# Mutating an Antibody Fv Against mRNA Interferase, Step by Step

Target, mRNA interferase: MSSKIFSKEGKTQSIPREGDIWLVKFEKLKEFSKPYRPCLVVSNDFQNEFDDKIVVVPTTTDDIEDIQPFEVFIENTPETGLDFPSKLLCNYPHTIYKKLRLADKQCLGIVSPEIMKKVKKALKIVLNLEN

Starting antibody Fv, heavy chain (HC) and light chain (LC), each numbered sequentially from its first residue: VH: QVQLQQSGAELVKPGASVKLSCKASGYTFTPRRMYWVKQRPGQGLEWIGEILPVDGETNFNEKFKSKATLTVDKSSSTAYMQLSSLTSEDSAVYYCTRGAGFDYWGQGTLVTVSA VL: DIQMTQSPASLSVSVGETVTITCRASENVKLFFAWYQQKQGKSPQLLVYAASKLADGVPSRFSGSGSGTQYSLKINSLQSEDFGSYYCQHYYKDTATFGGGTKLEIK

Predicted starting complex, target first:
């Protein structure tokens, strides 16, 4: 099973949960122009707790008026913790290492169950899944 | 409870520098951008710049790039703004503010530049 | 830079009236738009974010509207506590600019 999430300084990083928004550090010279980006955790909570890796969906502030079936609009609210109106790019899921890529000890916020329902619908489209 | 506590008023001479502080509490500091705003007496609000505490990334209003320096101390959840080469035009109240559409504001720090 | 033109600069009105304050942006700022109230001697307070969403605790007599380059703040049935200054703001493309402000005086 995966290792526990612990800080070297003795402070424990919170376990990411499905529906959390976390600030995520991406590598330089990747397809992202900015090194940090808020992302939604879409992997299940068994994986989120027990694996070293989780699956996230990034946000963007680009073209937020133009929402494709594989995208979900998300508001900047106290609950989401986003600074800007954004959309979730469900067509770009990423597997990331928790200890390397989660930028802080806690998430920025959480999305509503209604948003998660839209995200799951978008992921079904992206991954060509049937109900 | 989110709170931004700013340092006290400053009386300084022209040509000097001043460093203002903004201590954050009640939320997770490092992943949230901190913004700085200037307001001269009887005048409107001017955005100075912003900083992302996790890595110190900054973005400035062009007008303030040579005037202001933004830093953070992550261990104390404190943002700093240093203003250099002060003139009477720098006499103002300076605010720190956070969040989506600037939802929380510090109480402001009055800086008075006087010979 | 995106210019913000706010009007009127001042307005003298009576309790119970309806007022509208407008802002024009020099380019499309989409949903990256906010309104603030500032009482004398106090910090600004967020009223509206994302062009039309009321911040927590803001009375429903306030409403924001607009898109693109034209935005408005409307105050229905003005109350005595609504006296103060109002500012529009865009926060589009990693920049921010405030409008020049509107001083709302109670007659």
């Amino acid at each position: 099973m995966s290792s526990k999430i612990f800080s070297k300084e003795g402070k424990t990083q919170s376990i990411p949960r499905e529906g959390d928004i976390w600030l995520v550090k991406f590598e330089k010279l990747k397809e992202f122009s900015k090194p940090y980006r808020p992302c939604l955790v879409v992997s299940n909570d068994f994986q989120n707790e027990f694996d070293d890796k989780i699956v996230v969906v990034p946000t963007t502030t680009d073209d937020i008026e133009d929402i494709q079936p594989f995208e979900v609009f998300i508001e900047n609210t106290p609950e989401t913790g986003l600074d800007f109106p954004s959309k979730l790019l469900c067509n770009y899921p990423h597997t990331i290492y928790k200890k390397l890529r989660l930028a802080d000890k806690q998430c920025l916020g959480i999305v509503s169950p209604e948003i998660m329902k839209k995200v799951k619908k978008a992921l079904k489209i992206v991954l060509n899944l049937e109900n | 409870q989110v709170q931004l506590q700013q340092s006290g008023a400053e009386l300084v001479k022209p040509g000097a520098s001043v460093k203002l502080s903004c201590k954050a509490s009640g939320y997770t500091f490092t992943p949230r951008r901190m913004y700085w705003v200037k307001q001269r007496p009887g005048q409107g609000l001017e955005w100075i710049g912003e900083i992302l505490p996790v890595d110190g990334e900054t973005n400035f209003n062009e007008k303030f790039k040579s005037k202001a320096t933004l830093t953070v101390d992550k261990s104390s959840s404190t943002a700093y703004m240093q203003l250099s080469s002060l003139t009477s035009e720098d006499s103002a109240v300076y605010y720190c503010t956070r969040g989506a559409g600037f939802d929380y504001w510090g109480q402001g720090t009055l800086v008075t530049v006087s010979a | 830079d995106i210019q913000m033109t706010q009007s009127p600069a001042s307005l003298s009105v009576s309790v119970g009236e309806t007022v509208t304050i407008t802002c024009r942006a020099s380019e499309n700022v989409k949903l990256f738009f906010a309104w603030y109230q500032q009482k004398q001697g106090k910090s600004p307070q967020l009223l509206v974010y994302a062009a039309s969403k009321l911040a927590d605790g803001v009375p429903s007599r306030f409403s924001g509207s607009g898109s693109g380059t034209q935005y408005s703040l409307k105050i229905n049935s003005l109350q005595s506590e609504d006296f103060g200054s109002y500012y529009c703001q865009h926060y589009y493309k990693d920049t921010a600019t405030f409008g020049g402000g509107t001083k709302l005086e109670i007659k």

Every structure and every change in binding described here is computed; none has been measured.

## Step 1: A100Q in HC

A100 sits in CDR-H3, where its small side chain makes only light contact with the target's N76, L82 and D83. The mutation replaces it with glutamine, which is longer and polar.

Following A100Q, this binder is predicted to bind the target less tightly than the starting design, which stays the current lead. The model cannot place Q100 reliably, so there are no new contacts to read. A likely reason is size: a spot that suits alanine may have little room for glutamine.

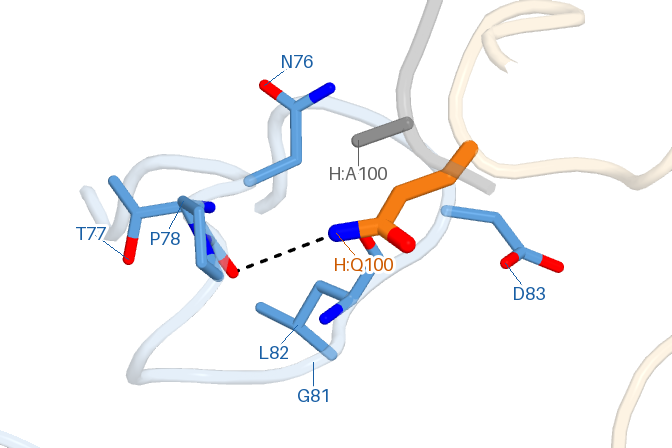
Close-up of A100Q in HC, with the old side chain in gray, the new one in orange and target residues in blue, including N76, L82 and D83. Throughout, dashed lines are the polar contacts of just the one model drawn; the text follows the consensus of the predictions, so the two can differ.

## Step 2: D55Y in HC with L31Y in LC

D55, in CDR-H2, lies against the target's Y36. L31, in CDR-L1, just brushes the target's I64. Both become tyrosine.

D55Y with L31Y in the binder: likely a poorer binder than the current lead, by prediction, so neither mutation is kept. Neither tyrosine settles into a dependable modelled position. The contacts therefore don't explain the result, and nothing here shows which of the two does the harm.

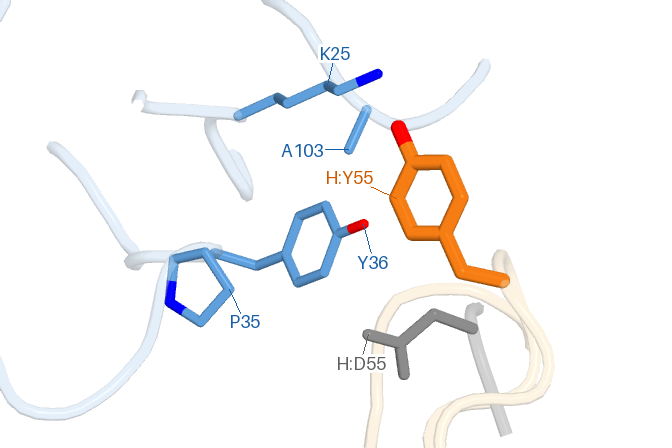
Close-up of D55Y in HC, with the target's K25, P35, Y36 and A103.

## Step 3: T28I and R32H in HC

Both residues belong to CDR-H1. T28 hydrogen-bonds to the target's Q106 and rests against it, while R32 lies along the target's L108. Isoleucine gives up the hydroxyl at 28, and histidine is a smaller, less strongly charged replacement for arginine at 32.

Our model estimates that T28I with R32H boosts binding, and the pair becomes the current lead. I28 keeps its contact with Q106 but loses the hydrogen bond. H32 turns to a different partner, hydrogen-bonding to the target's D83 and resting against it. Nearby, V54 in HC gains contact with L23, while P31 loses D104 and L52 loses Y36. The new polar contact with an acidic residue may be what helps, though the two mutations are not tested apart.

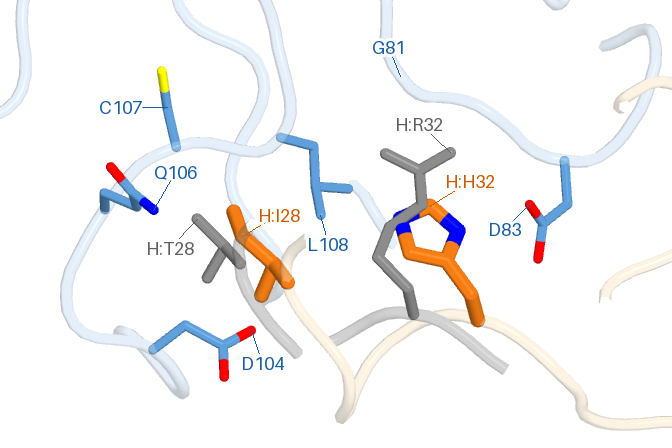
Close-up of T28I and R32H in HC, with target residues including D83, Q106 and L108.

## Step 4: P31W and R33V in HC

P31, also in CDR-H1, sits against the target's L23 and L108. R33 lies close to the target's K34, an awkward pairing of two positive charges. The mutations put a large aromatic at 31 and a small, uncharged side chain at 33.

With P31W and R33V, the predicted association of this binder with the target seems to deteriorate badly, and the current lead stands. Neither new side chain gets a trustworthy position in the model. Tryptophan is far bulkier than proline and may not fit so near the target, but R33V could share the blame.

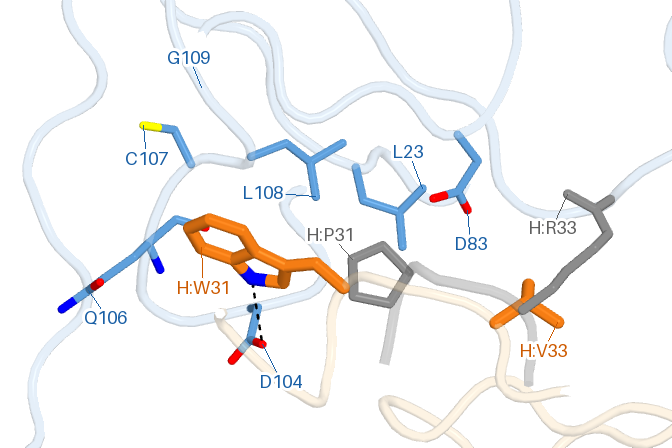
Close-up of P31W and R33V in HC, with target residues including L23, D83 and L108.

## Step 5: F102G in HC with D56F in LC

F102, in CDR-H3, has no steady contact with the target. D56, in CDR-L2, grazes the target's P78. One mutation removes an aromatic ring and the other adds one.

What F102G with D56F does to predicted binding is weaken it, so the pair is dropped. Neither G102 nor F56 makes a steady contact, and K53 in LC even gains some packing against the target's E75. The contacts do not account for the loss. One possibility is that glycine leaves CDR-H3 more flexible.

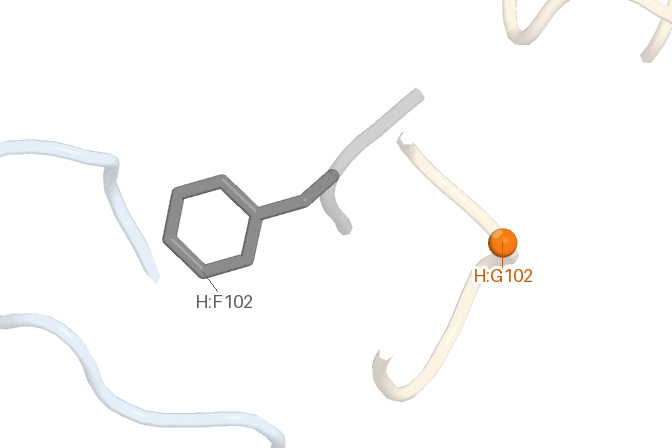
Close-up of F102G in HC, with the old binder laid onto the new pose and no target residue close enough to be drawn.

## Step 6: A100P in HC

Position 100 comes up again, this time alone. In the current lead, A100 rests against the target's F84. Proline is slightly larger and much more rigid.

Following A100P, this binder is expected to bind the target less tightly than the current lead, and alanine stays. P100 gives up the contact with F84 and only skims N76 and D83. Losing that small hydrophobic contact is a plausible cause.

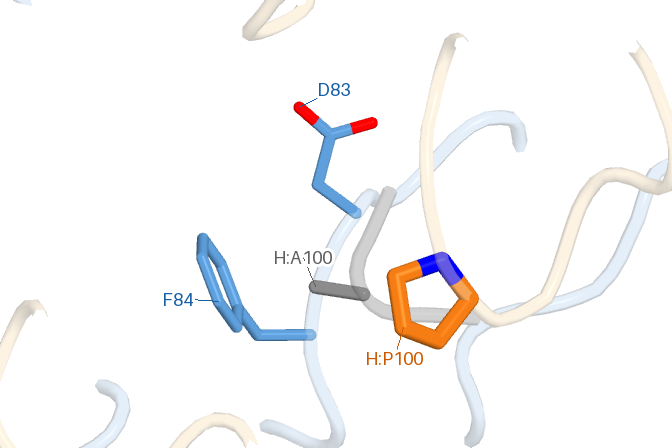
Close-up of A100P in HC, with the target's D83 and F84.

## Step 7: H32D and D55L in HC

H32 hydrogen-bonds to the target's D83 and lies against it. D55 still covers part of the target's Y36. The mutations place an acid at 32 and remove one at 55.

H32D with D55L in the binder: likely a much poorer binder than the current lead, according to the prediction, so both are discarded. The model gives neither new residue a reliable position. At 32 the chemistry suggests a reason, since aspartate facing D83 would set two negative charges against each other. How much D55L adds is unknown.

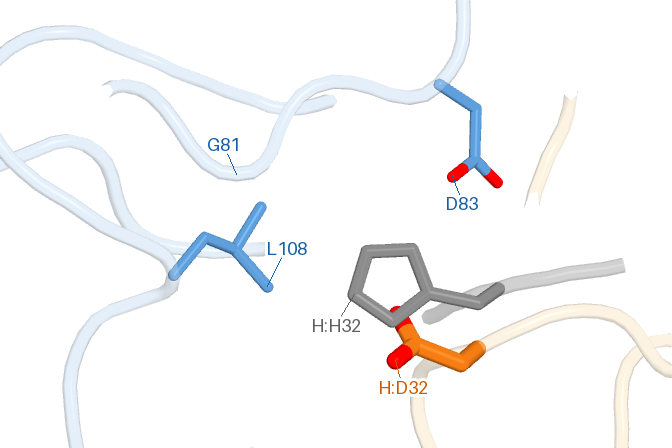
Close-up of H32D in HC, the variant laid onto the earlier design's pose, with the target's G81, D83 and L108.

## Step 8: D55I, A100S and G101Q in HC with D94K in LC

Four mutations arrive together. D55 touches the target's Y36, A100 touches F84, and G101 has no steady contact. In CDR-L3, D94 forms a salt bridge with the target's K34, which lysine would replace with a second positive charge.

Our model estimates that this set greatly diminishes binding, and the current lead is unchanged. None of the four new side chains can be placed with confidence. Reversing the charge opposite K34 is the clearest chemical problem, but with four mutations at once no single one can be held responsible.

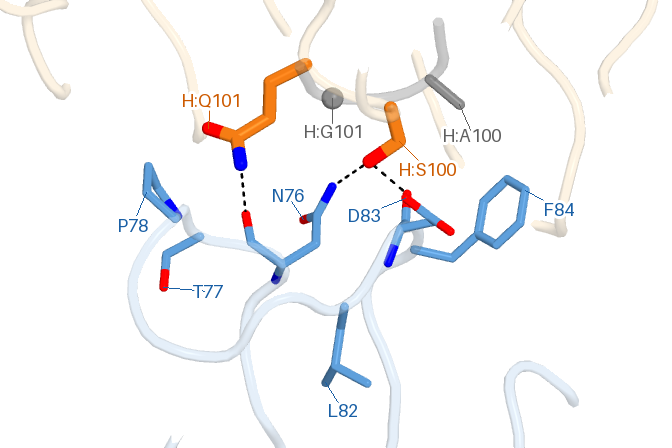
Close-up of A100S and G101Q in HC, with target residues including N76, D83 and F84.

## Step 9: K30S in LC

K30, in CDR-L1, forms a salt bridge with the target's E65 and lies along it. Serine is much shorter and carries no charge.

With K30S, the association of this binder with the target seems to improve, again by prediction, and serine joins the current lead. S30 keeps hold of E65 through a hydrogen bond, while Y49 in LC loses its contact with N76. On paper the interface has given something up, so the contacts do not explain the gain. Because the mutation stands alone, though, the predicted benefit belongs to it.

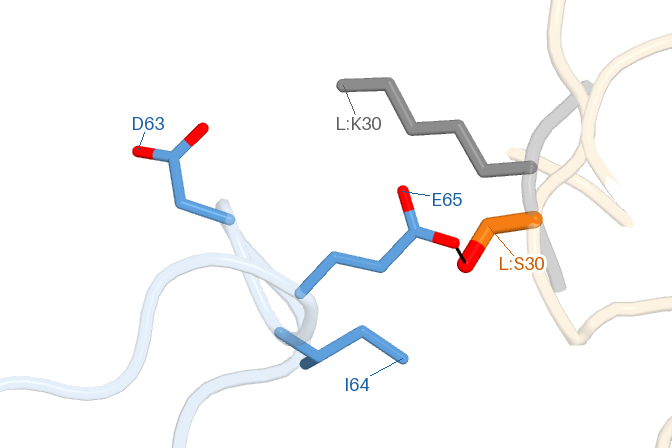
Close-up of K30S in LC, with the target's D63, I64 and E65.

## Step 10: F32I in LC

F32, in CDR-L1, is surrounded by target residues: T61, I64, F84 and P85. Isoleucine is also hydrophobic, but it has no ring.

What F32I does to predicted binding is weaken it, so phenylalanine remains. I32 keeps T61 and F84 but loses I64 and P85. The rest of the interface shifts too. In HC, E50 gains a salt bridge with K34, L52 reaches Y36 and E57 reaches P35, while R33 loses F84 and V54 loses L23. In LC, S30 loses its hydrogen bond to E65. The smaller side chain probably covers this hydrophobic patch less well.

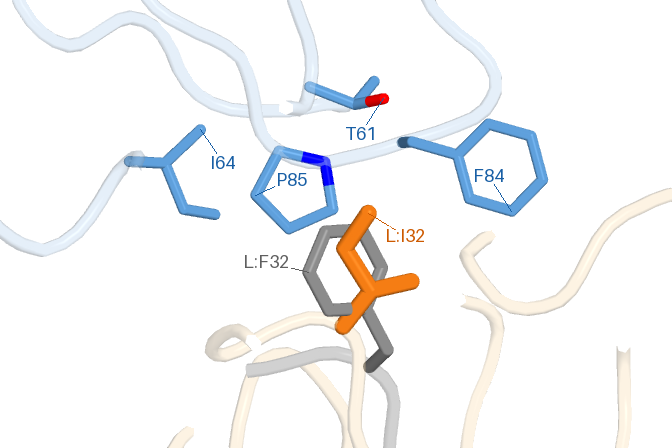
Close-up of F32I in LC, with the target's T61, I64, F84 and P85.

## Step 11: F32W in LC

The same phenylalanine, with the same four target neighbors, now becomes tryptophan. The aromatic character is kept and the bulk increases.

Following F32W, this binder is predicted to bind the target far less tightly than the current lead, which keeps F32. The model finds no dependable position for W32. Since the new residue is still aromatic, its extra size is the likelier problem.

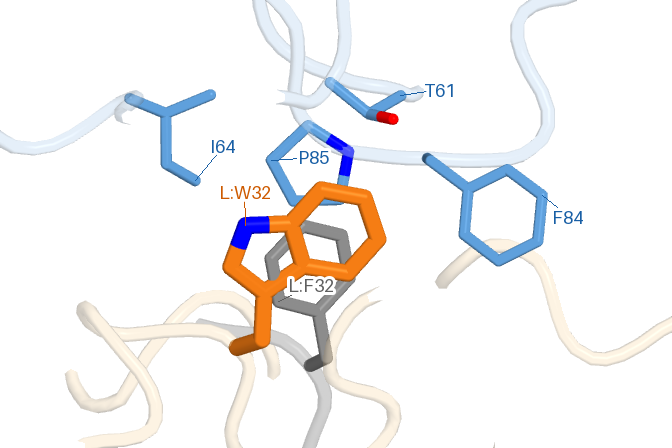
Close-up of F32W in LC, with the target's T61, I64, F84 and P85.

## Step 12: E57D in HC with S30Y in LC

E57, in CDR-H2, makes no steady contact with the target, and aspartate merely shortens it. S30 holds its hydrogen bond to the target's E65, and tyrosine would put a large ring there.

E57D with S30Y in the binder: likely a poorer binder than the current lead, as modelled, so neither is carried forward. D57 still has no steady contact. Y30 lies against E65 without the hydrogen bond, and Y49 in LC regains N76. The lost hydrogen bond may matter, although E57D has not been ruled out.

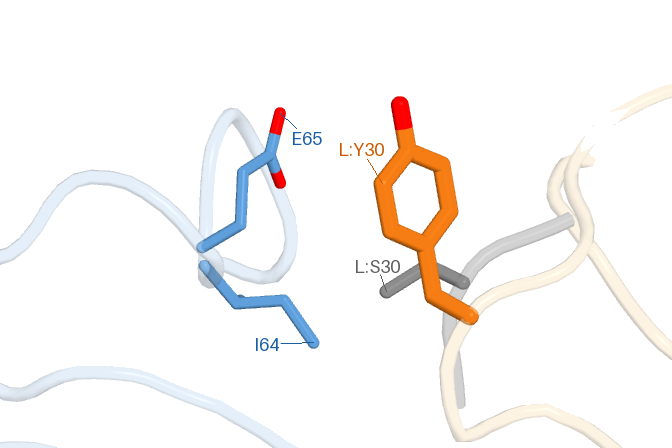
Close-up of S30Y in LC, with the target's I64 and E65.

## Step 13: P31G and L52F in HC

P31 rests against the target's L23 and L108, while L52, in CDR-H2, currently has no steady contact. The mutations shrink the first side chain to nothing and give the second an aromatic ring.

Our model estimates that P31G with L52F boosts binding, and both enter the current lead. G31 keeps only faint contact with L23, D83, D104 and L108. F52 now lies against L23, and I28 picks up L108. A hydrophobic ring meeting a leucine is a reasonable source of the gain, but the pair is never separated.

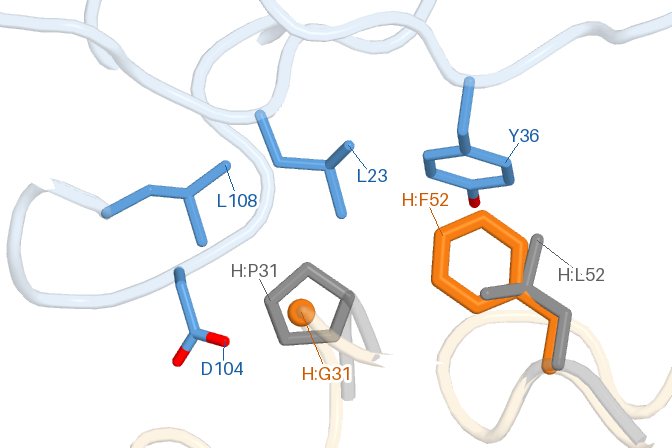
Close-up of P31G and L52F in HC, with the target's L23, Y36, D104 and L108.

## Step 14: I28L, R33H and G99I in HC with Y91R in LC

I28 touches the target's D104, Q106 and L108. R33 lies against F84 and hydrogen-bonds to D83 through its backbone, but its positive charge is still near K34. G99, in CDR-H3, lightly meets D83. In CDR-L3, Y91 covers part of F84.

With these four mutations, the predicted association of this binder with the target seems to improve, and all four are kept. L28 holds D104 and Q106 but lets go of L108. H33 retains its earlier contacts and adds a second hydrogen bond to D83. I99 still only grazes D83, and R91 stays on F84. Elsewhere, H32 hydrogen-bonds to the backbone of G81, G101 pairs backbone to backbone with N76, and K53 in LC packs against E75, while F32 in LC loses F84. Histidine's weaker positive charge near K34 may help, but the credit belongs to the group.

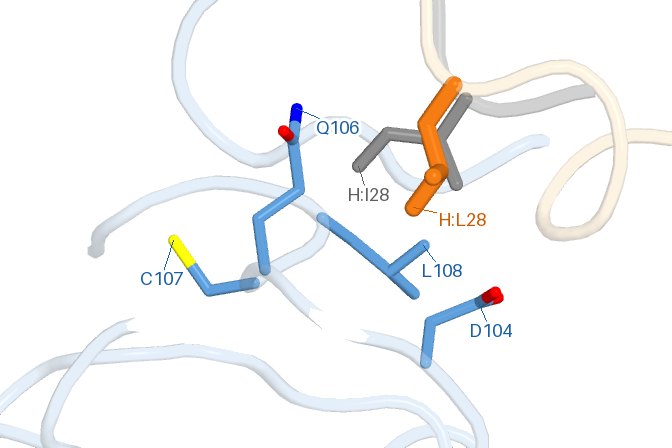
Close-up of I28L in HC, with the target's D104, Q106, C107 and L108.

## Step 15: I99N in HC with F32L in LC

I99 makes slight contact with the target's D83. F32 in LC now lies against T61, I64 and P85. Asparagine brings polarity to 99, and leucine removes the ring at 32.

What I99N with F32L does to predicted binding is weaken it severely, so both are rejected. N99 only skims D83 and F84. L32 keeps P85 alone, G101 loses its backbone pairing with N76, and K53 loses its packing against E75. Reduced hydrophobic cover at 32 is a likely contributor, though I99N is not tested separately.

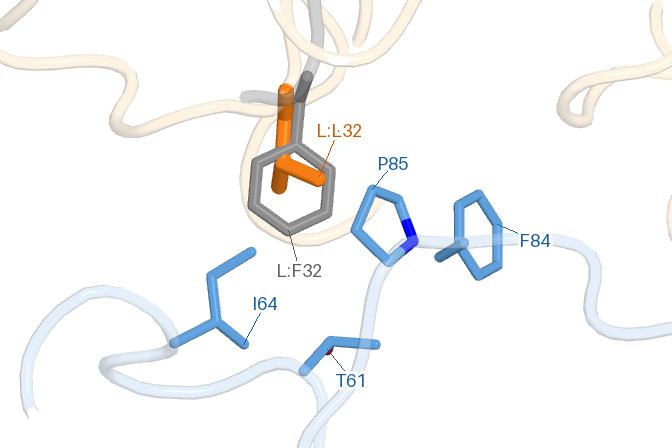
Close-up of F32L in LC, with the target's T61, I64, F84 and P85.

## The final design

The lead from step 14 is the overall best, and it is predicted to bind far better than the starting design. It carries T28L, P31G, R32H, R33H, L52F and G99I in HC, and K30S and Y91R in LC.

Final design, HC and LC: VH: QVQLQQSGAELVKPGASVKLSCKASGYLFTGHHMYWVKQRPGQGLEWIGEIFPVDGETNFNEKFKSKATLTVDKSSSTAYMQLSSLTSEDSAVYYCTRIAGFDYWGQGTLVTVSA VL: DIQMTQSPASLSVSVGETVTITCRASENVSLFFAWYQQKQGKSPQLLVYAASKLADGVPSRFSGSGSGTQYSLKINSLQSEDFGSYYCQHRYKDTATFGGGTKLEIK

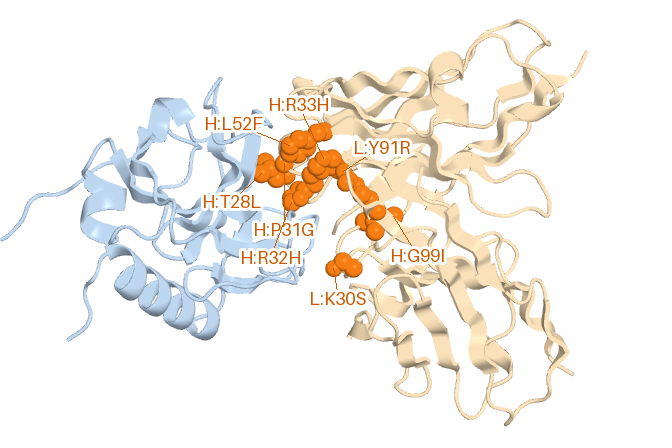
The whole final complex, with the target in pale blue, the binder in pale orange and the side chains that differ from the start as orange spheres.

## What this target wants from a binder

The clearest lesson concerns F32 in LC. The predictions favor phenylalanine against the target's T61, I64 and P85: isoleucine and tryptophan each do worse alone, and leucine does worse alongside I99N. This site seems to want an aromatic ring, but not a larger one.

Position 100 in HC favors alanine. Glutamine and proline each weaken predicted binding alone, and serine fails within a group of four. Position 30 in LC favors serine, which hydrogen-bonds to E65. It beats lysine in a direct comparison, while tyrosine loses in a pair.

Other lessons are more tentative because mutations came together. Near the target's D83, HC positions 32 and 33 appear to suit histidine, which can hydrogen-bond there, and an acid at 32 is best avoided. HC 31 seems to accept glycine but not tryptophan, and HC 52 suits phenylalanine against L23. HC 28 works with isoleucine or leucine. D55 in HC is worth keeping, since tyrosine, leucine and isoleucine all appear in weaker designs, though never alone.

Charge deserves care as well. The final design pairs D94 in LC with the target's K34, and K53 in LC with E75. The predictions favor keeping such opposite charges together and avoiding added positive charge near K34 or negative charge near D83.